Researcher: The target is a YolD-like family protein from the Bacillus cereus group.

Target sequence: MIQEQNKIKKPLLDQQQLEEIGRILNQSLCREEIHISYYRQGYIHHEMVTVIKIDQYTREVITTDAFRNRSIFTIGEIVDCCLEK

Starting nanobody, numbered sequentially along the chain: QVQLQESGGGLEQAGDSLRLSCAASGLTLIVYFDGWFRQAPGKEREFVAYIDSSGGNTYYTNSVKGRFTISRDNAKNTVYLQMNSLKPEDTAVYYCARSLFVDEDGRLILGFYWGQGTQVTVSS

Predicted starting complex, target first:
């Protein structure tokens, strides 16, 4: 049985969304866990992470989760950030 | 939230010098670039220069290279634009900006804030 592909197009973000994502990433650096939403391989994924480094030159956000797994996101993949409760 | 306030604008004659200041206040940001942009009447806002938060890396648009110098004083959370050899073409409202990321063309990509602007007028 061939697995169904339900891929979506990458969301377009307006300027206000881009400003908010950047603010949350910077303010959360080495502090609070955030809910990050990212587009990869045709899907929107969700993860709870702590931002541990922002590499402005490679344009990457380096994170860790509650299990100490590292994840790296390019800034172009990120479609939303918020403080979860 | 970051608040940016420019100062130092005014009326100058061609060939003169002027220093702009941009004071940042509000929430502490850890990683950022600071930049200057300008907008002449009837034109789009254009990139002038940026500097990283350490002060070690700077970049300038071609029309100001050799005449303008961007610098920072982190103890005062202030960024400067030293403008030498002013030309009438430099007449514009100058805005400072702070951004988490910028592209090679000086476009603000993510996490950016703008000041309110300061007028620089250069007469021949």
């Amino acid at each position: 049985m061939i697995q169904e592909q339900n891929k979506i197009k990458k969301p377009l973000l307006d300027q206000q969304q881009l400003e908010e994502i950047g603010r949350i990433l910077n303010q959360s650096l080495c502090r609070e866990e955030i809910h990050i939403s990212y587009y990869r391989q045709g899907y929107i994924h969700h993860e709870m992470v702590t931002v541990i480094k922002i590499d402005q030159y490679t344009r990457e956000v380096i994170t860790t989760d509650a299990f100490r797994n590292r994840s790296i996101f390019t800034i172009g993949e990120i479609v939303d950030c918020c403080l979860e409760k | 939230q970051v608040q940016l306030q420019e100062s130092g604008g005014g009326l100058e004659q061609a060939g003169d010098s002027l220093r702009l200041s941009c004071a940042a206040s509000g929430l502490t940001l850890i990683v950022y670039f600071d930049g200057w942009f300008r907008q002449a009447p009837g034109k789009e806002r254009e990139f002038v220069a940026y500097i990283d938060s350490s002060g070690g890396n700077t970049y300038y648009t071609n029309s100001v290279k050799g005449r303008f110098t961007i610098s920072r004083d982190n103890a005062k959370n202030t960024v400067y634009l030293q403008m030498n050899s002013l030309k009438p073409e430099d007449t514009a409202v100058y805005y400072c900006a702070r951004s988490l990321f910028v592209d090679e063309d000086g476009r603000l990509i993510l996490g950016f804030y703008w000041g309110q602007g300061t007028q620089v007028t250069v007469s021949s």

Modeller: All structures and outcomes here are computed predictions, not experimental measurements.

Researcher: The first trial is Phe112→Leu in the binder's CDR3, where the phenylalanine rests against target Gln15 and Glu19. If this variant were built, would it beat the starting design at binding?

Modeller: Probably not; it is predicted to fall short. The variant has no reliable placement on the target, so its contacts are unknown. Leucine may fit this spot less well than the flat ring, but that is only an inference. Phe112 stays.

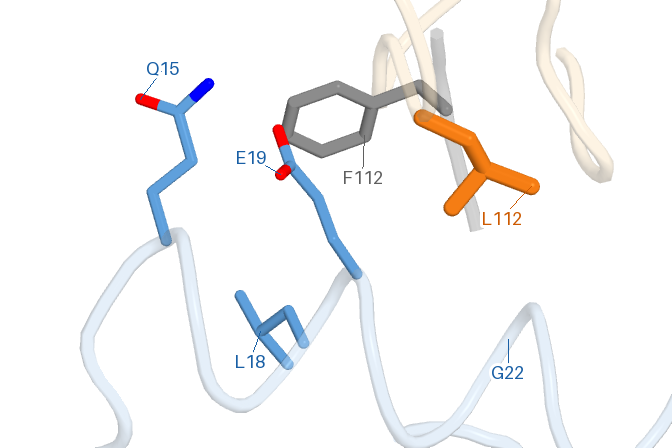
Phe112→Leu, with the old side chain in gray, the new one in orange, and target Gln15, Leu18, Glu19 and Gly22 in blue. These views use one predicted model apiece and draw its polar contacts as dashes; the text goes by what most predictions agree on, which may be fewer bonds.

Researcher: Binder Phe33 in CDR1 lies against target Gln56 and Tyr57, and the backbone of Val102 in CDR3 hydrogen-bonds to target Arg59. What would you anticipate for binding from Phe33→Asn with Val102→Pro?

Modeller: A large predicted decline, with no dependable bound structure. Asparagine gives up the aromatic surface, while proline restricts the backbone and has no amide hydrogen to donate. Either could be responsible, and neither is kept.

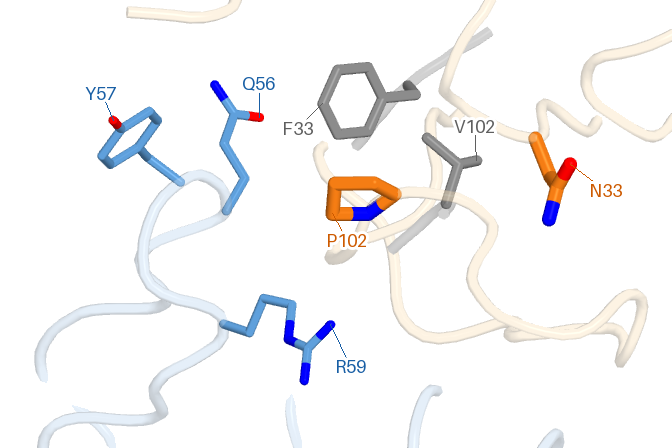
Phe33→Asn and Val102→Pro beside target Gln56, Tyr57 and Arg59.

Researcher: In CDR3, Leu110 touches target Leu18, Ile21 and Ile75, and Gly111 shares a backbone-to-backbone hydrogen bond with that Leu18. In what direction, if any, would Leu110→Phe with Gly111→Thr move binding?

Modeller: Upward, by prediction, and both carry forward. Phe110 keeps the leucine's partners and adds target Gly22, Leu25 and Ile78, while Thr111 only grazes target Glu19. Binder Phe112 now meets target Gly22, Arg23 and Asn26, although binder Leu29, Ile30 and Val31 lose contacts they had with Asn26. The larger ring plausibly fills a hydrophobic patch better, but the two substitutions cannot be credited separately.

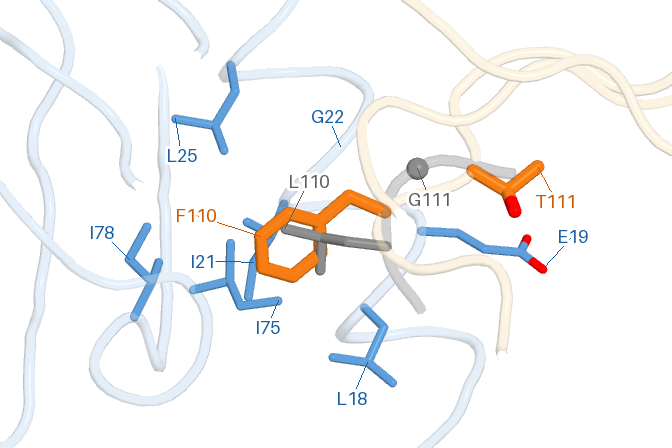
Leu110→Phe and Gly111→Thr among target Leu18, Glu19, Ile21, Gly22, Leu25, Ile75 and Ile78.

Researcher: Binder Phe110 now covers that patch, and its neighbour Ile109 has no consistent target contact. Is complex formation favoured or disfavoured by Ile109→Leu with Phe110→Ile?

Modeller: Strongly disfavoured in the prediction. Leu109 reaches target Arg59, but Ile110 retains only target Leu18 and Ile75. CDR1 recovers its earlier contacts with target Asn26, while binder Trp114 loses a hydrogen bond to target Glu19. Poorer coverage of the patch is a likely cause, though Leu109 may contribute. The pair is dropped.

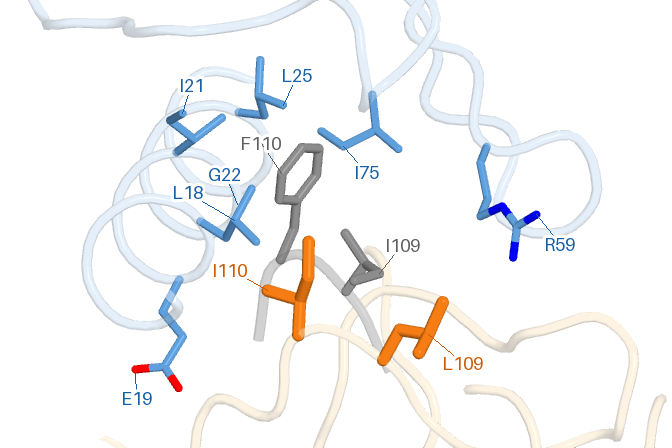
Ile109→Leu and Phe110→Ile near target Leu18, Ile21, Leu25, Arg59 and Ile75.

Researcher: Thr111 in CDR3 just brushes target Glu19. How should Thr111→Tyr rank against the best design so far?

Modeller: Far below it in predicted binding. No trustworthy complex emerges, so the reason is uncertain. A bulky ring this near the target helix may be hard to accommodate without displacing binder Phe110. Threonine stays.

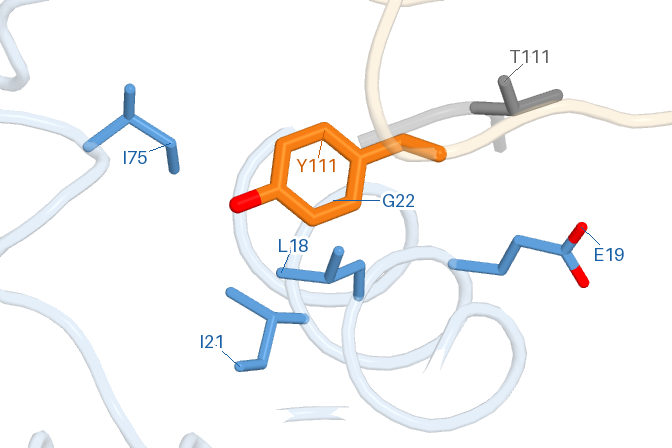
Thr111→Tyr with target Leu18, Glu19, Ile21, Gly22 and Ile75.

Researcher: Binder Phe112 currently lies along the target helix at Gly22, Arg23 and Asn26. If Phe112→Val were made, would binding suffer?

Modeller: No, it is expected to improve, and valine is adopted. Val112 keeps Gly22 and Asn26 and lets go of Arg23. Meanwhile binder Tyr32 gains packing and a hydrogen bond with target Asn26, and binder Ile109 reaches target Leu18. The short, branched side chain may let its neighbours settle closer. Simply shrinking the ring may not be enough, since leucine fell short here, albeit in the starting design.

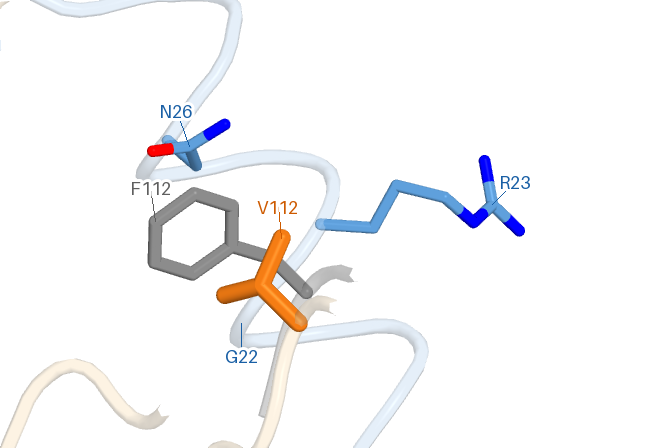
Phe112→Val beside target Gly22, Arg23 and Asn26.

Researcher: Asp52 in CDR2 has no persistent target contact at this stage. Would an Asp52→Ser variant beat the best design so far at binding?

Modeller: Probably not; it is predicted to fall far short, and it cannot be placed on the target with confidence. Asp52 hydrogen-bonds to target Tyr57 in the starting design, but the present contacts don't explain the loss. Aspartate is retained.

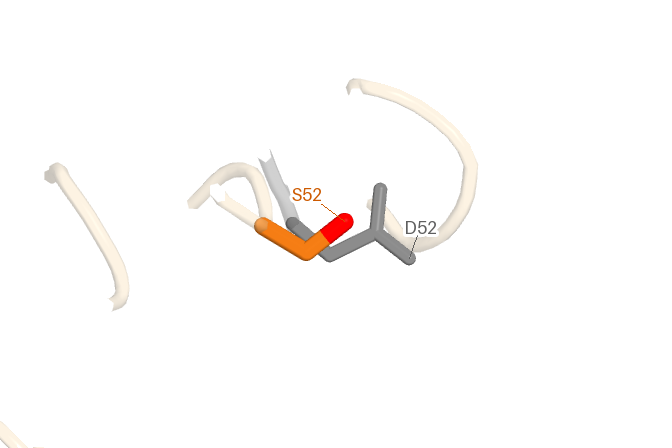
Asp52→Ser, with no target residue close enough to be drawn.

Researcher: Binder Phe110 sits against target Leu18, Ile21, Gly22, Leu25, Ile75 and Ile78. What would you expect for binding if you tried Phe110→Gly?

Modeller: A steep computed decline, with no credible bound arrangement. Glycine has no side chain to cover those nonpolar residues, and it probably loosens the loop as well. This lone substitution supports the idea that the ring is an anchor, and Phe110 remains.

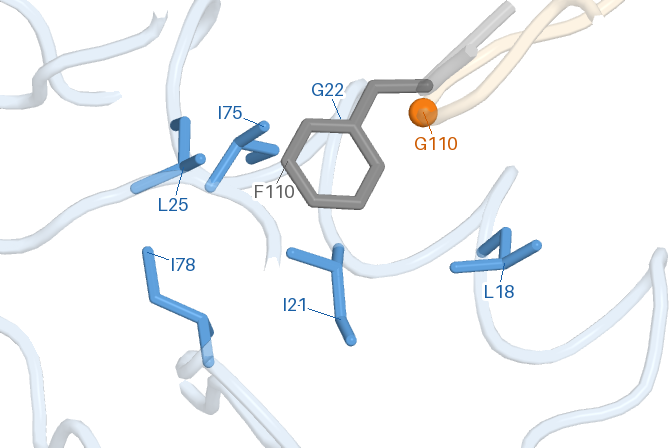
Phe110→Gly facing target Leu18, Ile21, Gly22, Leu25, Ile75 and Ile78.

Researcher: Ile30 in CDR1 touches the target's Asn26 and Leu29. Which way, if at all, would Ile30→Leu move binding?

Modeller: Sharply downward in the model. Leu30 makes no lasting target contact. Binder Val31 loses its backbone hydrogen bond to target Gln56, and binder Tyr32 comes away from target Asn26. New packing by binder Leu29 and Val31 does not compensate. The two isomers are the same size, so isoleucine's branching next to the backbone may be what seats this loop. Ile30 stays.

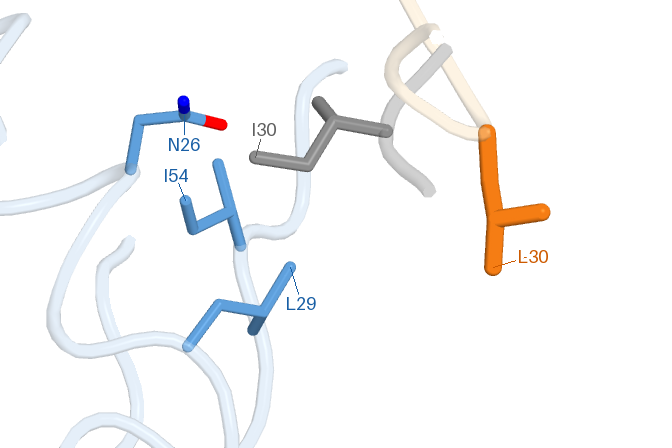
Ile30→Leu near target Asn26, Leu29 and Ile54.

Researcher: Phe101 in CDR3 nestles among target Ile54, Gln56, Arg59, Glu60, Val61 and Ile75. Does Phe101→Trp favour or disfavour the complex?

Modeller: It is predicted to disfavour it heavily, and no convincing structure of the complex results. The phenyl ring already has neighbours on several sides, so tryptophan's larger double ring may not fit. Phenylalanine is kept.

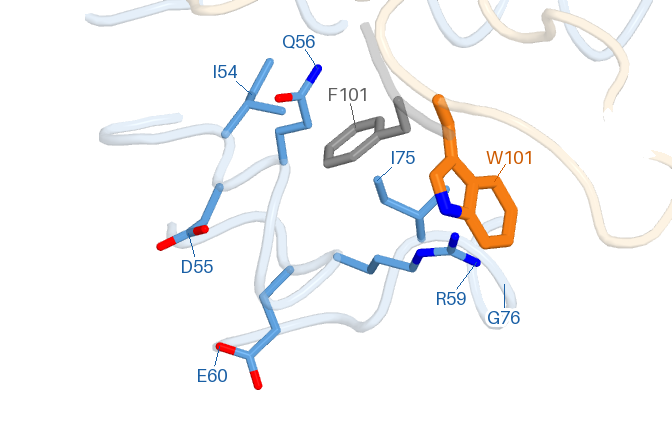
Phe101→Trp among target Ile54, Gln56, Arg59, Glu60 and Ile75.

Researcher: Binder Phe33 rests on target Gln56, and binder Val112 on target Gly22 and Asn26. Where should Phe33→Tyr with Val112→Phe rank against the best design so far?

Modeller: Far below it in modelled binding, so neither is adopted. Tyr33 still meets Gln56 and Phe112 regains target Arg23, but binder Tyr32 and Tyr113 both lose their hydrogen bonds to target Asn26. Undoing the favourable valine probably accounts for some of the drop. The share due to Tyr33 is not isolated.

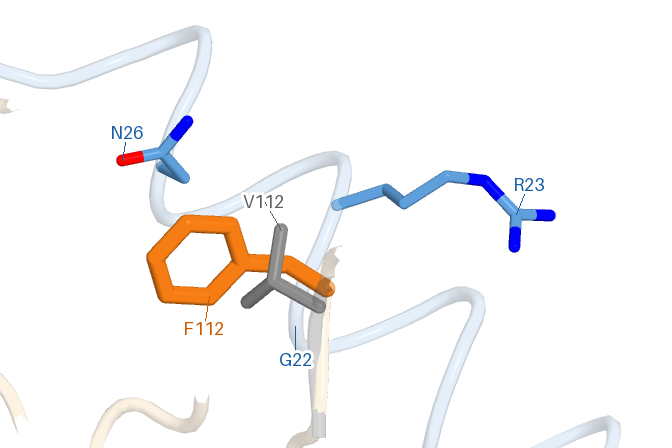
Val112→Phe with target Gly22, Arg23 and Asn26.

Researcher: Val31 in CDR1 hydrogen-bonds to target Gln56 through its backbone. Would binding suffer with Val31→Ser?

Modeller: No, the prediction is that it improves, and serine carries forward. The backbone bond persists, and binder Ile30 gains contact with target Ile54. Since that bond needs no particular side chain, a small polar one may suit the position while letting the loop fit more closely.

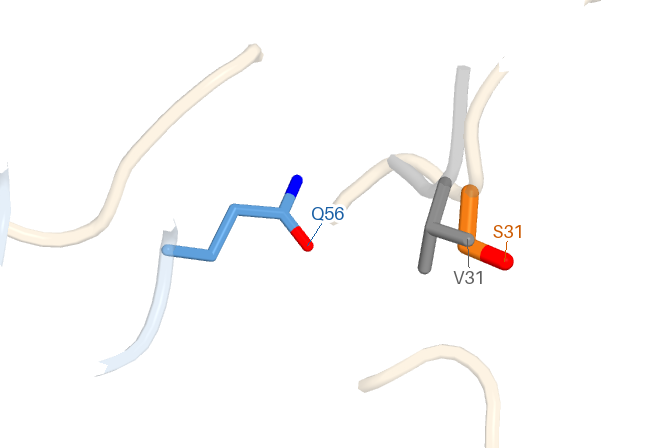
Val31→Ser beside target Gln56.

Researcher: Leu100 in CDR3 lies against target Gly22 and Leu25, with a backbone hydrogen bond to target Gln56. Assuming Leu100→Arg were built, would it bind better than the best design so far?

Modeller: Probably not; it is computed to be much weaker, with no well-defined position on the target. Arginine would bring a long, charged side chain to a nonpolar surface, where shedding its water is likely to be costly. Leucine stays.

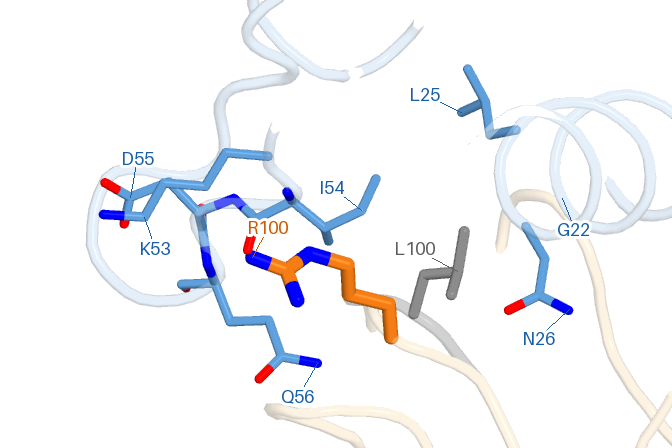
Leu100→Arg, laid onto the earlier design's pose, near target Gly22, Leu25, Asn26, Ile54 and Gln56.

Researcher: Binder Ser31 holds target Gln56 by its backbone. What outcome for binding would you anticipate from Ser31→Gly?

Modeller: A predicted decline. Gly31 keeps the hydrogen bond, but binder Tyr32 no longer packs against target Asn26. Serine outranks both valine and glycine, which suggests that the position benefits from a small side chain without glycine's extra flexibility. Ser31 is retained.

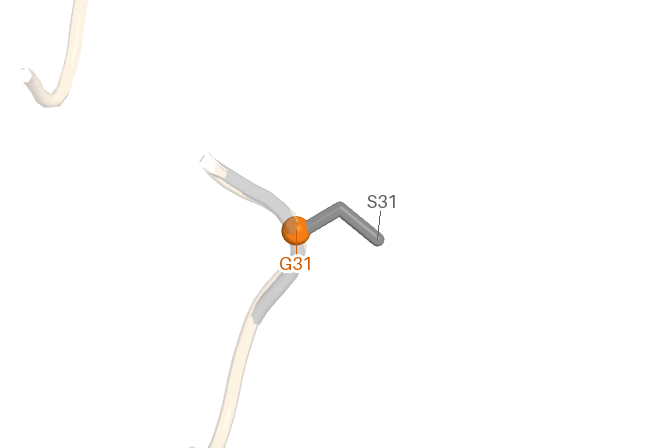
Ser31→Gly, with no target residue near enough to appear.

Researcher: Back at binder Leu100, which touches target Gly22 and Leu25 and bonds to target Gln56, in what direction would Leu100→Phe move binding?

Modeller: A long way downward, by prediction. Phe100 keeps those interactions and adds the target's Asn26, Leu29 and Ile54, and binder Ile30 also reaches target Leu29. However, binder Leu29 parts from target Leu29, binder Tyr32 loses its packing with target Asn26, and binder Phe101 leaves target Val61. The ring seems to win its contacts by crowding its neighbours, so touching more of the target need not help. Leu100 remains.

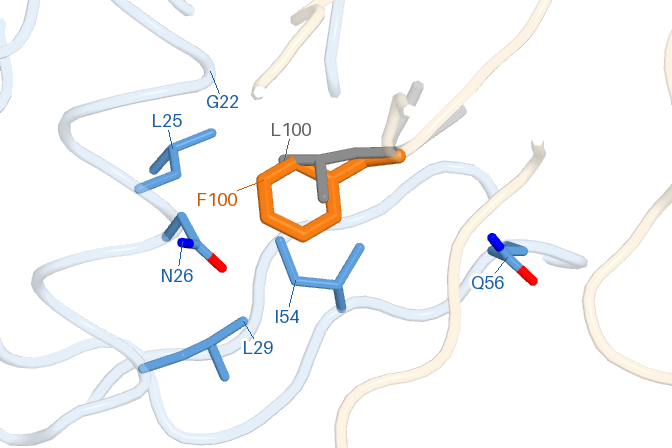
Leu100→Phe among target Gly22, Leu25, Asn26, Leu29, Ile54 and Gln56.

Researcher: Binder Val112 still sits on target Gly22 and Asn26. Is complex formation favoured or disfavoured by Val112→Phe on its own?

Modeller: Disfavoured, according to the prediction, so valine stays. Phe112 adds target Arg23 and binder Phe101 picks up target Glu60, but binder Tyr32 and Tyr113 again lose their hydrogen bonds to Asn26. The ring probably keeps both tyrosines from that residue. The loss is milder than when Phe33→Tyr accompanies it, hinting that Tyr33 has its own cost, though the designs also differ at position 31.

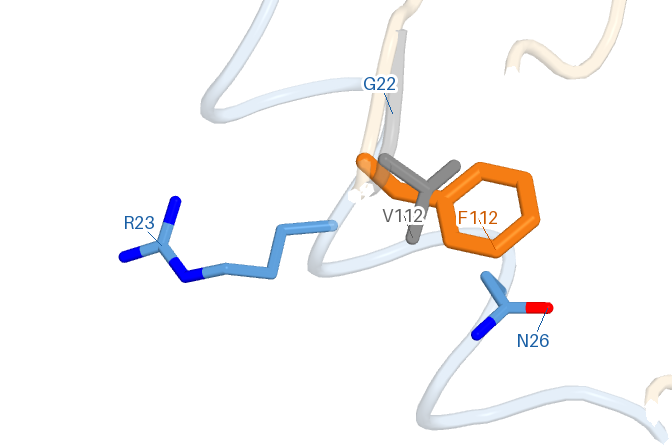
Val112→Phe next to target Gly22, Arg23 and Asn26.

Researcher: Tyr32 in CDR1 both leans on target Asn26 and hydrogen-bonds to it. How should Tyr32→Arg rank against the best design so far?

Modeller: Far below it in expected binding, with no reliable bound structure to inspect. Arginine can donate hydrogen bonds, but its flexible, charged chain is probably a poor replacement for a rigid ring that holds a hydroxyl in place. Tyrosine is kept.

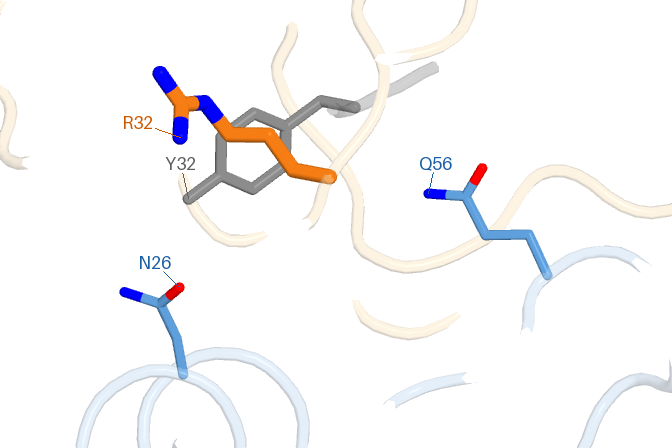
Tyr32→Arg near target Asn26 and Gln56.

Researcher: Binder Phe110 spans target Leu18, Ile21, Gly22, Leu25, Ile75 and Ile78. If Phe110→Tyr were made, would binding suffer?

Modeller: Yes, it is predicted to suffer badly. Tyr110 forms a hydrogen bond to the backbone of target Ile75 but loses Ile78. Binder Leu100 trades target Leu25 for Ile54, and binder Ile30 and Tyr32 lose packing with target Ile54 and Asn26, respectively. Making room for a hydroxyl in this nonpolar patch apparently costs more than the new bond returns. Phe110 stays.

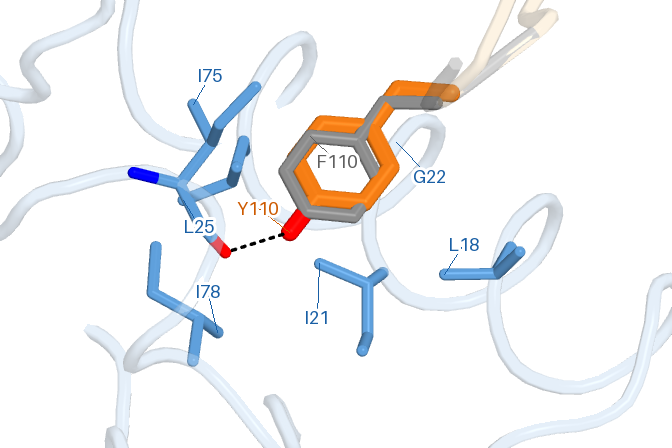
Phe110→Tyr against target Leu18, Ile21, Gly22, Leu25, Ile75 and Ile78.

Researcher: Which design is best overall?

Modeller: The one carrying Val31→Ser, Leu110→Phe, Gly111→Thr and Phe112→Val. Its predicted binding is far better than that of the starting design, and its interface is modelled with confidence.

Final sequence: QVQLQESGGGLEQAGDSLRLSCAASGLTLISYFDGWFRQAPGKEREFVAYIDSSGGNTYYTNSVKGRFTISRDNAKNTVYLQMNSLKPEDTAVYYCARSLFVDEDGRLIFTVYWGQGTQVTVSS

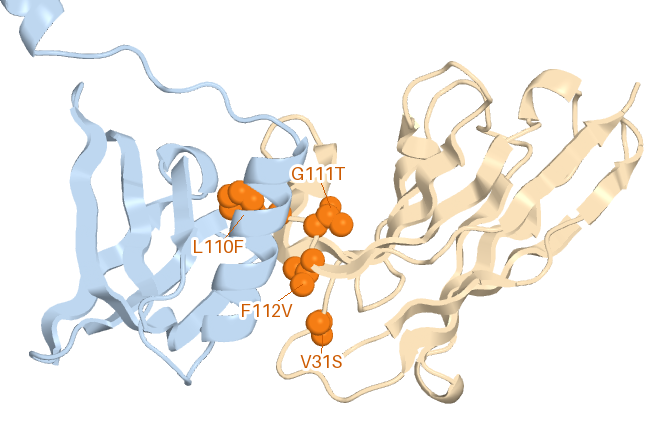
The whole final complex, with the target in pale blue, the binder in pale orange and the side chains that differ from the start as orange spheres.

Researcher: What does this target want from a binder?

Modeller: The predictions favour closely sized hydrophobic side chains in CDR3. Phe110 covers the target patch around Leu18, Ile21, Leu25, Ile75 and Ile78, Phe101 fits against target Ile54, Val61 and Ile75, and Leu100 lies over target Gly22 and Leu25.

Around that core they favour hydrogen bonds. Binder Tyr32 and Tyr113 engage target Asn26, apparently helped by a compact valine at 112. The backbones of binder Ser31 and Leu100 hold target Gln56, those of binder Val102 and Asp103 hold target Arg59, and framework Trp114 bonds to target Glu19. In the binder's other loops, isoleucine is preferred at 30, serine at 31 and, for reasons the contacts leave open, aspartate at 52. Phe33 is best left alone, though the evidence comes only from paired substitutions.

The predictions argue against extra bulk at binder positions 100, 101, 111 and 112, arginine at 32 or 100, glycine at 31 or 110, and a hydroxyl on the ring at 110. They favour side chains that fill their own site while leaving their neighbours' interactions with Asn26 and Gln56 of the target intact.